# Reading a nanobody interface with ribosome-binding factor A

The target is ribosome-binding factor A from Candidatus Jorgensenbacteria, possibly a single domain of the protein. The site combines a helix, the strands beside it and a neighboring loop.

Target sequence: MRSHHNEKLASVIEHELNLILVRDFNFGGAIVTILDATVSKDNLKARVRLGIIPYIKEVEAFMEIKKREREIRHKILKNTRLRAVPKLFFEIVQEQKTETA

Starting nanobody: QVQLVESGGGPVEAGGSLRLSCAASGRTSGILSMAWFRQAPGKEREFLSVLRWSSGATSIADSVKGRFTMSRDPAKITVYLQMNGLKPEDTAVYYCAALVRRDPSGTTTPDGGLDWGQGTQVTVSS

Predicted starting complex, target first:
Amino acid sequence: MRSHHNEKLASVIEHELNLILVRDFNFGGAIVTILDATVSKDNLKARVRLGIIPYIKEVEAFMEIKKREREIRHKILKNTRLRAVPKLFFEIVQEQKTETA
Amino acid sequence: QVQLVESGGGPVEAGGSLRLSCAASGRTSGILSMAWFRQAPGKEREFLSVLRWSSGATSIADSVKGRFTMSRDPAKITVYLQMNGLKPEDTAVYYCAALVRRDPSGTTTPDGGLDWGQGTQVTVSS
Repeated sequence: MRSHHNEKLASVIEHELNLILVRDFNFGGAIVTILDATVSKDNLKARVRLGIIPYIKEVEAFMEIKKREREIRHKILKNTRLRAVPKLFFEIVQEQKTETA
Repeated sequence: QVQLVESGGGPVEAGGSLRLSCAASGRTSGILSMAWFRQAPGKEREFLSVLRWSSGATSIADSVKGRFTMSRDPAKITVYLQMNGLKPEDTAVYYCAALVRRDPSGTTTPDGGLDWGQGTQVTVSS
């Protein structure tokens, strides 16, 4: 199974999602960045990894995005040429720390 | 995983106060933040407050600012929600959540790195 088809779908989703987050959300001064989006082989699920700063705003902003997932998919469908939009699974990417031995 | 157990809920008269507790256990060294949410019947889960574990800094939702405060006991790995001036509209199940460090690959559940408690009921009578 070839992955480049899913990469095109993910790119369309990522681009439109970025516009939606800017236009339709108020994060109270938090900055939400889409780090990547990947689509499953069957095109039914998309994993969207988010960076959110400042860290004190992470949980609040994440849950606002997650609870509006159906609305977001509806807007992506309306604003793109896609015939169907995968279910979106959002996750917060955390700072990486290297542990000492 | 982190296990979270909320307690301190119950019935209370309007104008009253309650203090909720949420004790964390399991792999607690990865906790980055702990948060309180609530969910009233037929409504979506609402953010109330968060505490950043490394600093102890807190943020409180505007809807409850001035009435609710969040604090912690780091020795017990426990957070608290002090609720004052309770109103009937505060009636809800109150949930504790922990944001737990994951690796950069971001292997996650549908909750994106949050572990949840089972909730504690608060019922405010008029």

All structures and binding effects here are computed, and none has been measured. Residues are numbered sequentially along each chain, not by an antibody scheme.

The starting nanobody is our first lead. Its framework residues Phe37, Phe47 and Trp116 lie against the target helix, as do Leu99 and Leu114 of its third binding loop, CDR3.

## Design 1: R101K, S105D

In CDR3, Arg101 hydrogen-bonds to the backbone of target Glu95 and rests against Gln96 and Lys97, while binder Ser105 has no lasting contact. What happens with lysine and aspartate?

Result: The design ranks worse than the start. Lys101 only grazes target Gln96, the pose shifts, and binder Gly112 loses its backbone bond to target Ile92. Lysine keeps the charge but may not reproduce arginine's hydrogen bonding.

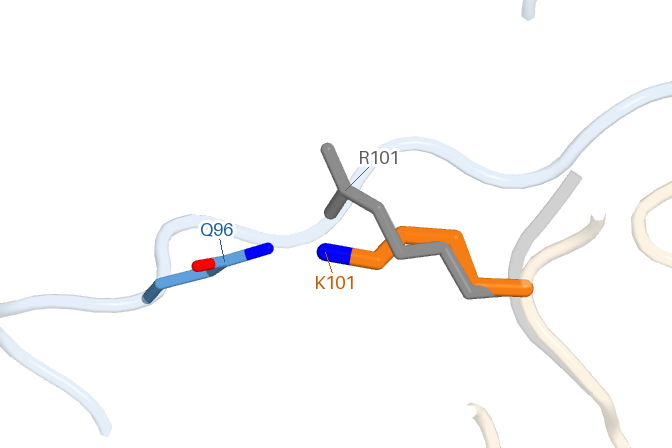
R101K near target Gln96, with the old binder overlaid on the new pose, the old side chain gray, the new one orange and the target blue. Throughout, dashed lines are the polar contacts of just the one model drawn; the description keeps to bonds found in a majority of the models.

## Design 2: R52T, P104E, G112K

Arg52 in CDR2 touches target Tyr55. In CDR3, Pro104 meets target Gln96, and Gly112 pairs backbones with target Ile92. How do threonine, glutamate and lysine fare?

Result: This is a large predicted loss. Lys112 forms a salt bridge with target Glu58, but the binder moves, Thr52 and Glu104 make little or no contact, and binder Asp111 loses its salt bridge to target Lys66. These losses probably outweigh the new charge pair.

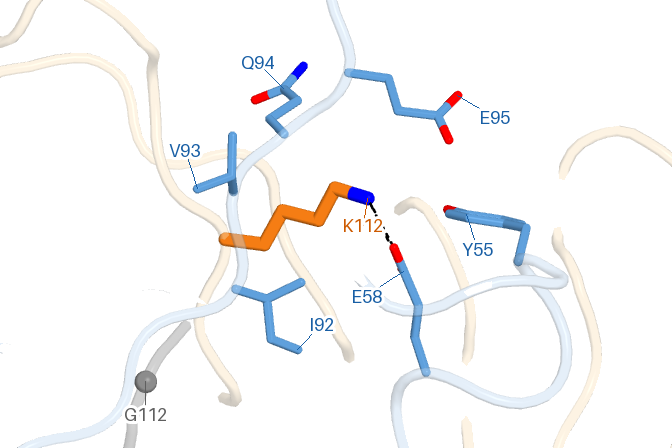
G112K with target Glu58, Ile92 and Gln94, the old binder overlaid on the new pose.

## Design 3: S55T, R101L

Ser55 in CDR2 has no regular partner, while Arg101 holds the target's Glu95 to Lys97 stretch. What follows from threonine and leucine?

Result: The design is expected to be a stronger binder and becomes the current lead. Leu101 lies against target Glu91, and Thr55 stays free. In the shifted pose, binder Ser33 bonds to target Gln94, and binder Gly112 changes its backbone partner from target Ile92 to Phe90. The gain may come from this new seating along the strand.

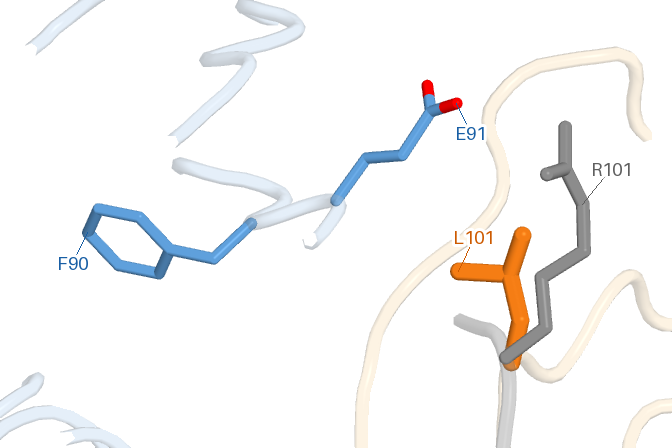
R101L with target Phe90 and Glu91, the old binder overlaid on the new pose.

## Design 4: G112S, G113A

The backbone of binder Gly112 now bonds to target Lys66 and Phe90, and binder Gly113 brushes target Phe62. What do small side chains do here?

Result: A predicted gain makes this the current lead. Ser112 keeps the Phe90 pairing, touches target Phe62, Glu91 and Ile92, and hydrogen-bonds to the Ile92 backbone. Binder Asp111 gives up its salt bridge. Serine's fit plausibly compensates, though Ala113, still barely in contact, could help by stiffening the loop.

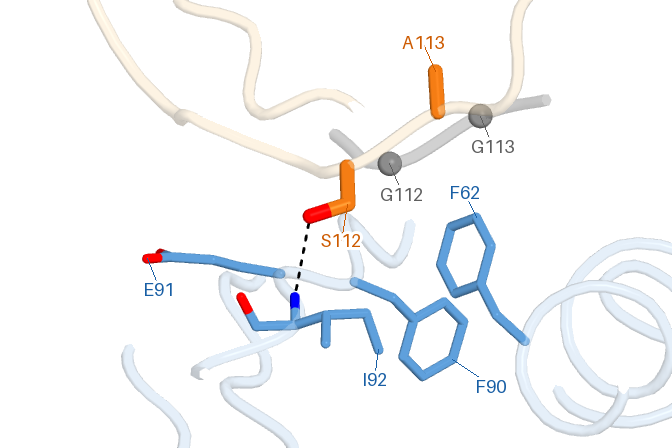
G112S and G113A with target Phe62, Phe90, Glu91 and Ile92.

## Design 5: S33G, V50L, T109R

Ser33 in CDR1 bonds to target Gln94, Val50 in CDR2 meets target Tyr55 and Ile56, and Thr109 in CDR3 touches target Arg47 and Phe89. What if the first shrinks and the others grow?

Result: The design ranks far worse, with no reliable pose from which to read contacts. A lost hydrogen bond, crowding by leucine or repulsion between arginines could each contribute.

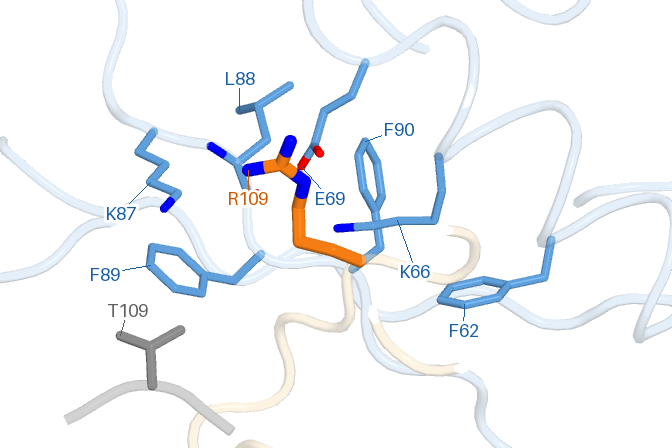
T109R laid onto the earlier pose, with target Lys66, Glu69, Lys87 and Phe89.

## Design 6: L32V, R52Y

The backbone of Leu32 in CDR1 bonds to target Gln94. Binder Arg52 touches target Tyr55 and Gln94 and bonds to the Glu95 backbone. How do valine and tyrosine compare?

Result: A much weaker binder is expected. Tyr52 keeps the Tyr55 contact and bonds to target Glu58, and Val32 touches target Gln94. However, the hydrogen bonds from binder positions 32, 33 and 52 to the target loop disappear, which likely loosens this side.

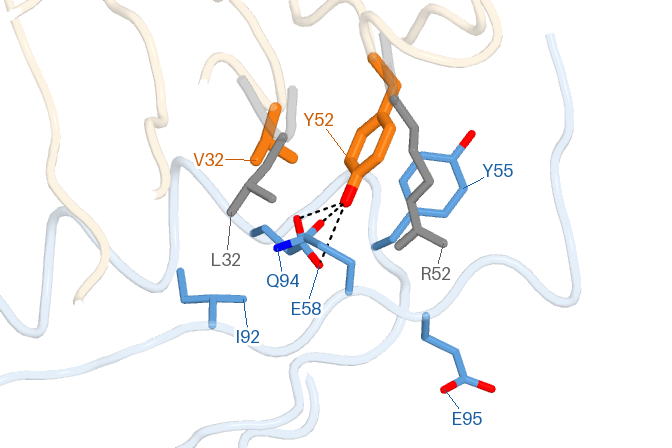
R52Y and L32V with target Tyr55, Glu58, Gln94 and Glu95.

## Design 7: T109F, D111N

Binder Thr109 rests on target Arg47 and Phe89, and binder Asp111 also touches that phenylalanine. What do an aromatic ring and a neutral amide change?

Result: The ranking is about the same, so the current lead stays. Phe109 spreads over target Thr38 to Ser40 and Lys45 to Arg47 but leaves Phe89, which binder Asn111 still touches. Reaching more residues need not improve a design.

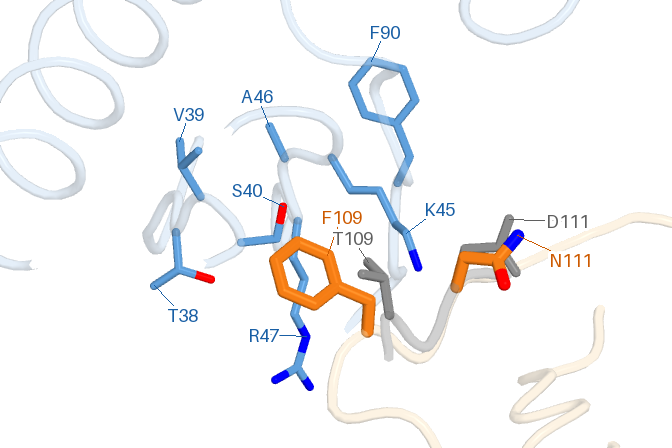
T109F and D111N with target Thr38 to Ser40 and Lys45 to Arg47.

## Design 8: R52L, T109E, S112Y

Binder Arg52 spans target Tyr55 and the loop, Thr109 meets target Arg47 and Phe89, and Ser112 bonds to target Phe90 and Ile92. What comes of leucine, glutamate and tyrosine?

Result: The predicted loss is large. The pose moves, with Tyr112 lying along target Ile92 to Gln94 without serine's hydrogen bonds. Leu52 retains only target Tyr55, and Glu109 finds no stable partner. Tyrosine may be too bulky for serine's place.

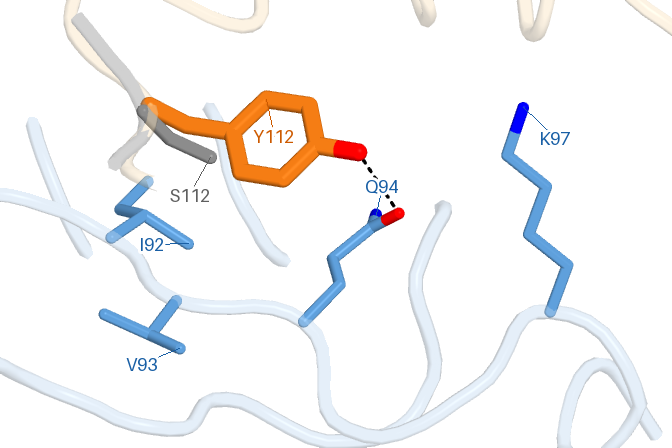
S112Y with target Ile92, Val93 and Gln94, the old binder overlaid on the new pose.

## Design 9: R52D, D111V

Binder Arg52 contacts target Tyr55, Gln94 and Glu95, while Asp111 leans on target Phe89. What if one charge is reversed and the other removed?

Result: This pair ranks far worse. Val111 moves to target Glu91 through Val93, and the CDR3 backbone pairs further along the target chain. Asp52 keeps only target Tyr55, and its charge may suit the nearby acidic residues poorly.

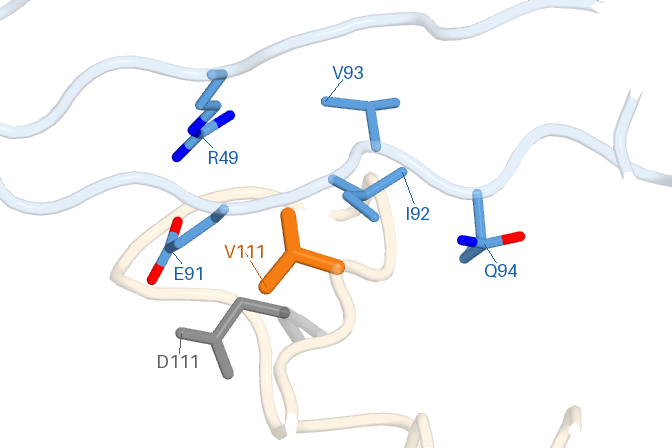
D111V with target Glu91, Ile92 and Val93, the old binder overlaid on the new pose.

## Design 10: S59G, D103L, T109V

Ser59 in CDR2 touches target Ile56. In CDR3, Asp103 has no consistent contact and Thr109 meets target Arg47 and Phe89. What happens without these polar groups?

Result: The design ranks better and becomes the current lead. The Gly59 backbone hydrogen-bonds to target Tyr55, and Val109 adds target Lys45 to threonine's contacts. Leu103 remains unengaged. Glycine may allow a closer approach, and valine may suit the nonpolar parts of its neighbors, but their effects cannot be separated.

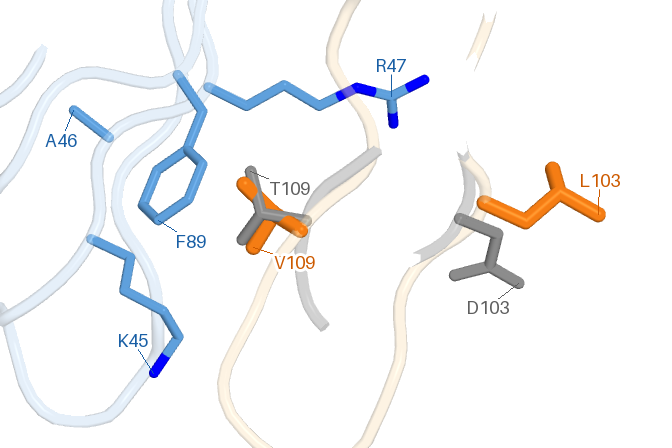
T109V and D103L with target Lys45, Arg47 and Phe89.

## Design 11: S33E, S112D

Binder Ser33 bonds to target Gln94, and Ser112 sits against target Phe62 while bonding to the strand. How do two acidic replacements fare?

Result: The design is expected to be a far weaker binder. In an altered pose, Glu33 lies near target Glu58, and Asp112 loses the strand bonds, only skimming target Phe62 and Lys66. Like charges probably repel, and aspartate's side chain cannot donate a hydrogen bond as serine's does.

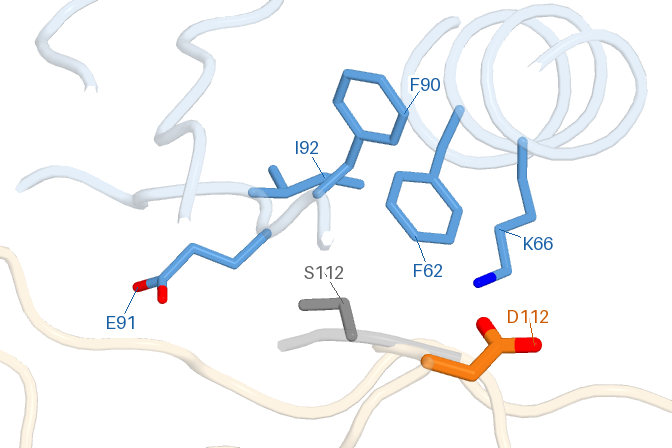
S112D with target Phe62, Lys66, Phe90 and Ile92.

## Design 12: T108L, P110S, S112N

Within CDR3, Thr108 lacks a steady partner, Pro110 rests on target Arg47, and Ser112 bonds to target Phe90 and Ile92. What do leucine, serine and asparagine bring?

Result: They bring a predicted loss, although Ser110 bonds to target Arg47 and Glu91 and Asn112 keeps both strand bonds. Leu108 stays free. Binder positions 99 and 112 both stop packing against target Ile92, so a looser fit, or the loss of proline's rigidity, may be responsible.

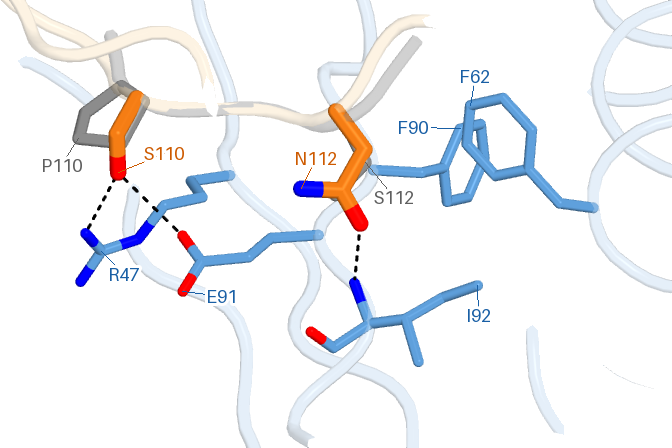
S112N and P110S with target Arg47, Phe62 and Phe90 to Ile92.

## Design 13: A35D, V50L, R52Q

Ala35 in CDR1 grazes target Val59. In CDR2, Val50 touches target Tyr55 and Ile56, and Arg52 touches target Tyr55 and Gln94. How are aspartate, leucine and glutamine received?

Result: The design ranks far worse and yields no dependable pose. Burying aspartate near valine could be costly. V50L also appears in design 5, making it a suspect, though it is never tested alone.

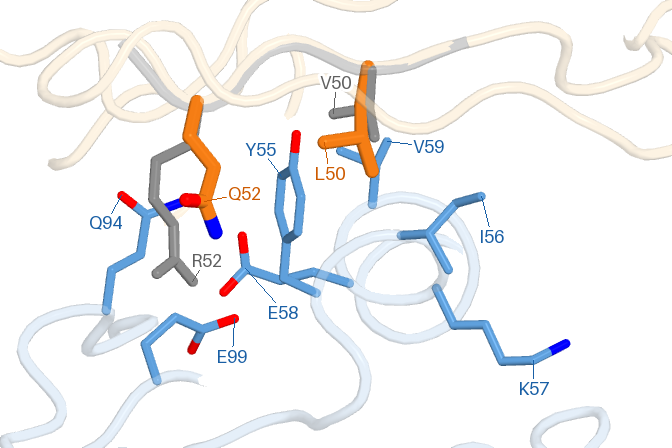
R52Q and V50L laid onto the earlier pose, with target Tyr55, Ile56 and Gln94.

## Design 14: S54T, L114S

Ser54 in CDR2 lightly contacts target Glu95, while Leu114 in CDR3 covers target Val59, Phe62 and Met63. What is the effect of threonine and serine?

Result: A large predicted loss follows. Ser114 hardly reaches the helix, binder Phe37 loses target Met63, and Thr54 has no lasting contact. Uncovering the hydrophobic patch is the likeliest cause, though S54T may contribute.

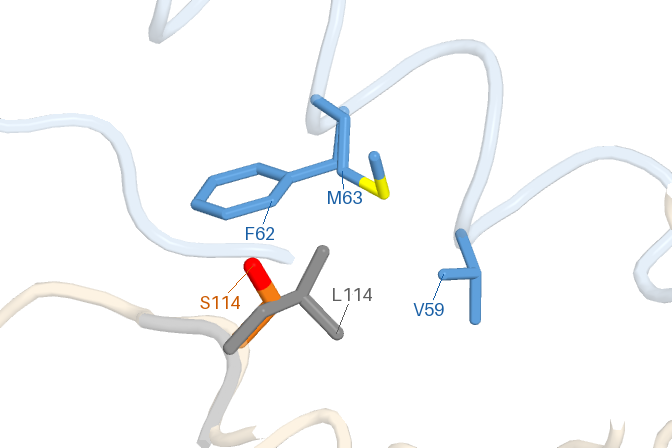
L114S with target Val59, Phe62 and Met63.

## Design 15: G59A, L99R, T108Y

Binder Gly59 bonds to target Tyr55, Leu99 sits among target Glu58, Phe62 and Ile92, and binder Thr108 is free. What if all three grow?

Result: A much weaker binder is predicted, and its placement is too uncertain for contacts to explain why. Arginine may force charge into a largely nonpolar space, or alanine may disturb the backbone near target Tyr55.

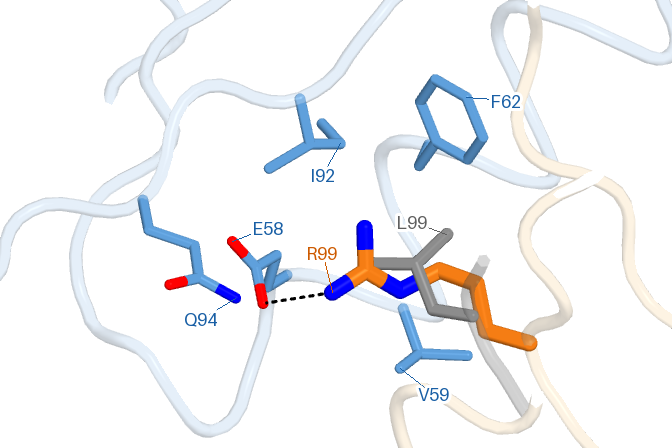
L99R with target Glu58, Val59, Phe62 and Ile92.

## Design 16: T108D, V109I, D111R

In CDR3, Thr108 has no fixed partner, Val109 touches target Lys45, Arg47 and Phe89, and Asp111 meets target Phe89. How do aspartate, isoleucine and arginine compare?

Result: Predicted binding is essentially unchanged, and the current lead stays. Ile109 and Arg111 preserve the packing, and Asp108 stays free. Arg111 approaches the like charges of target Lys66 and Lys87, perhaps tolerated through exposure to water.

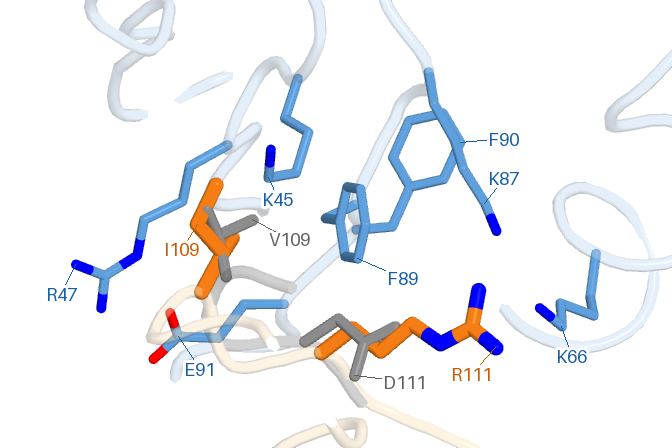
D111R and V109I with target Lys45, Arg47, Lys66, Lys87 and Phe89.

## What this target wants from a binder

Design 10 is the overall best and ranks far better than the start. It carries S55T, S59G, R101L, D103L, T109V, G112S and G113A.

Final sequence: QVQLVESGGGPVEAGGSLRLSCAASGRTSGILSMAWFRQAPGKEREFLSVLRWSTGATGIADSVKGRFTMSRDPAKITVYLQMNGLKPEDTAVYYCAALVLRLPSGTTVPDSALDWGQGTQVTVSS

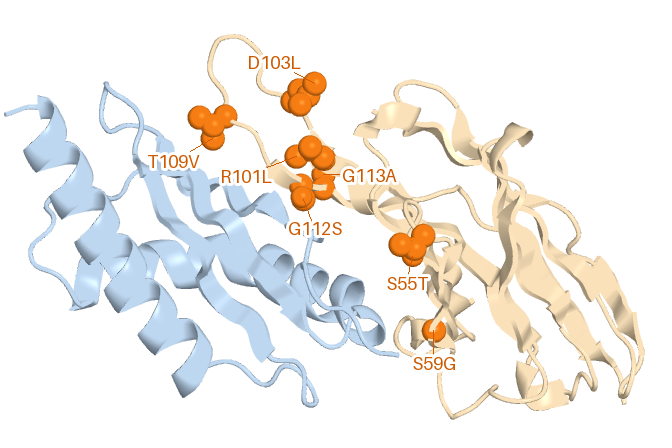
The final complex, with the target pale blue, the binder pale orange and side chains that differ from the start as orange spheres.

Because mutations always come in groups here, preferences at single positions are inferences. The predictions favor hydrophobic cover for target Ile56, Val59, Phe62 and Met63, supplied by binder Phe37, Phe47, Val50, Leu99, Leu114 and Trp116. Along the strand, they favor a small hydrogen-bond donor, binder Ser112, bonded to target Phe90 and Ile92, with binder Leu101 against target Glu91. Around target Tyr55 and Gln94, they favor binder Ser33, Gly59 and Arg52, and every design replacing that arginine ranks far worse.

Binder position 109 appears to accept several uncharged side chains, and position 111 polar ones of either charge. The predictions argue against bulk or negative charge at binder position 112, acids at 33 or 35, leucine at 50, and polar or charged replacements for the leucines at 99 and 114.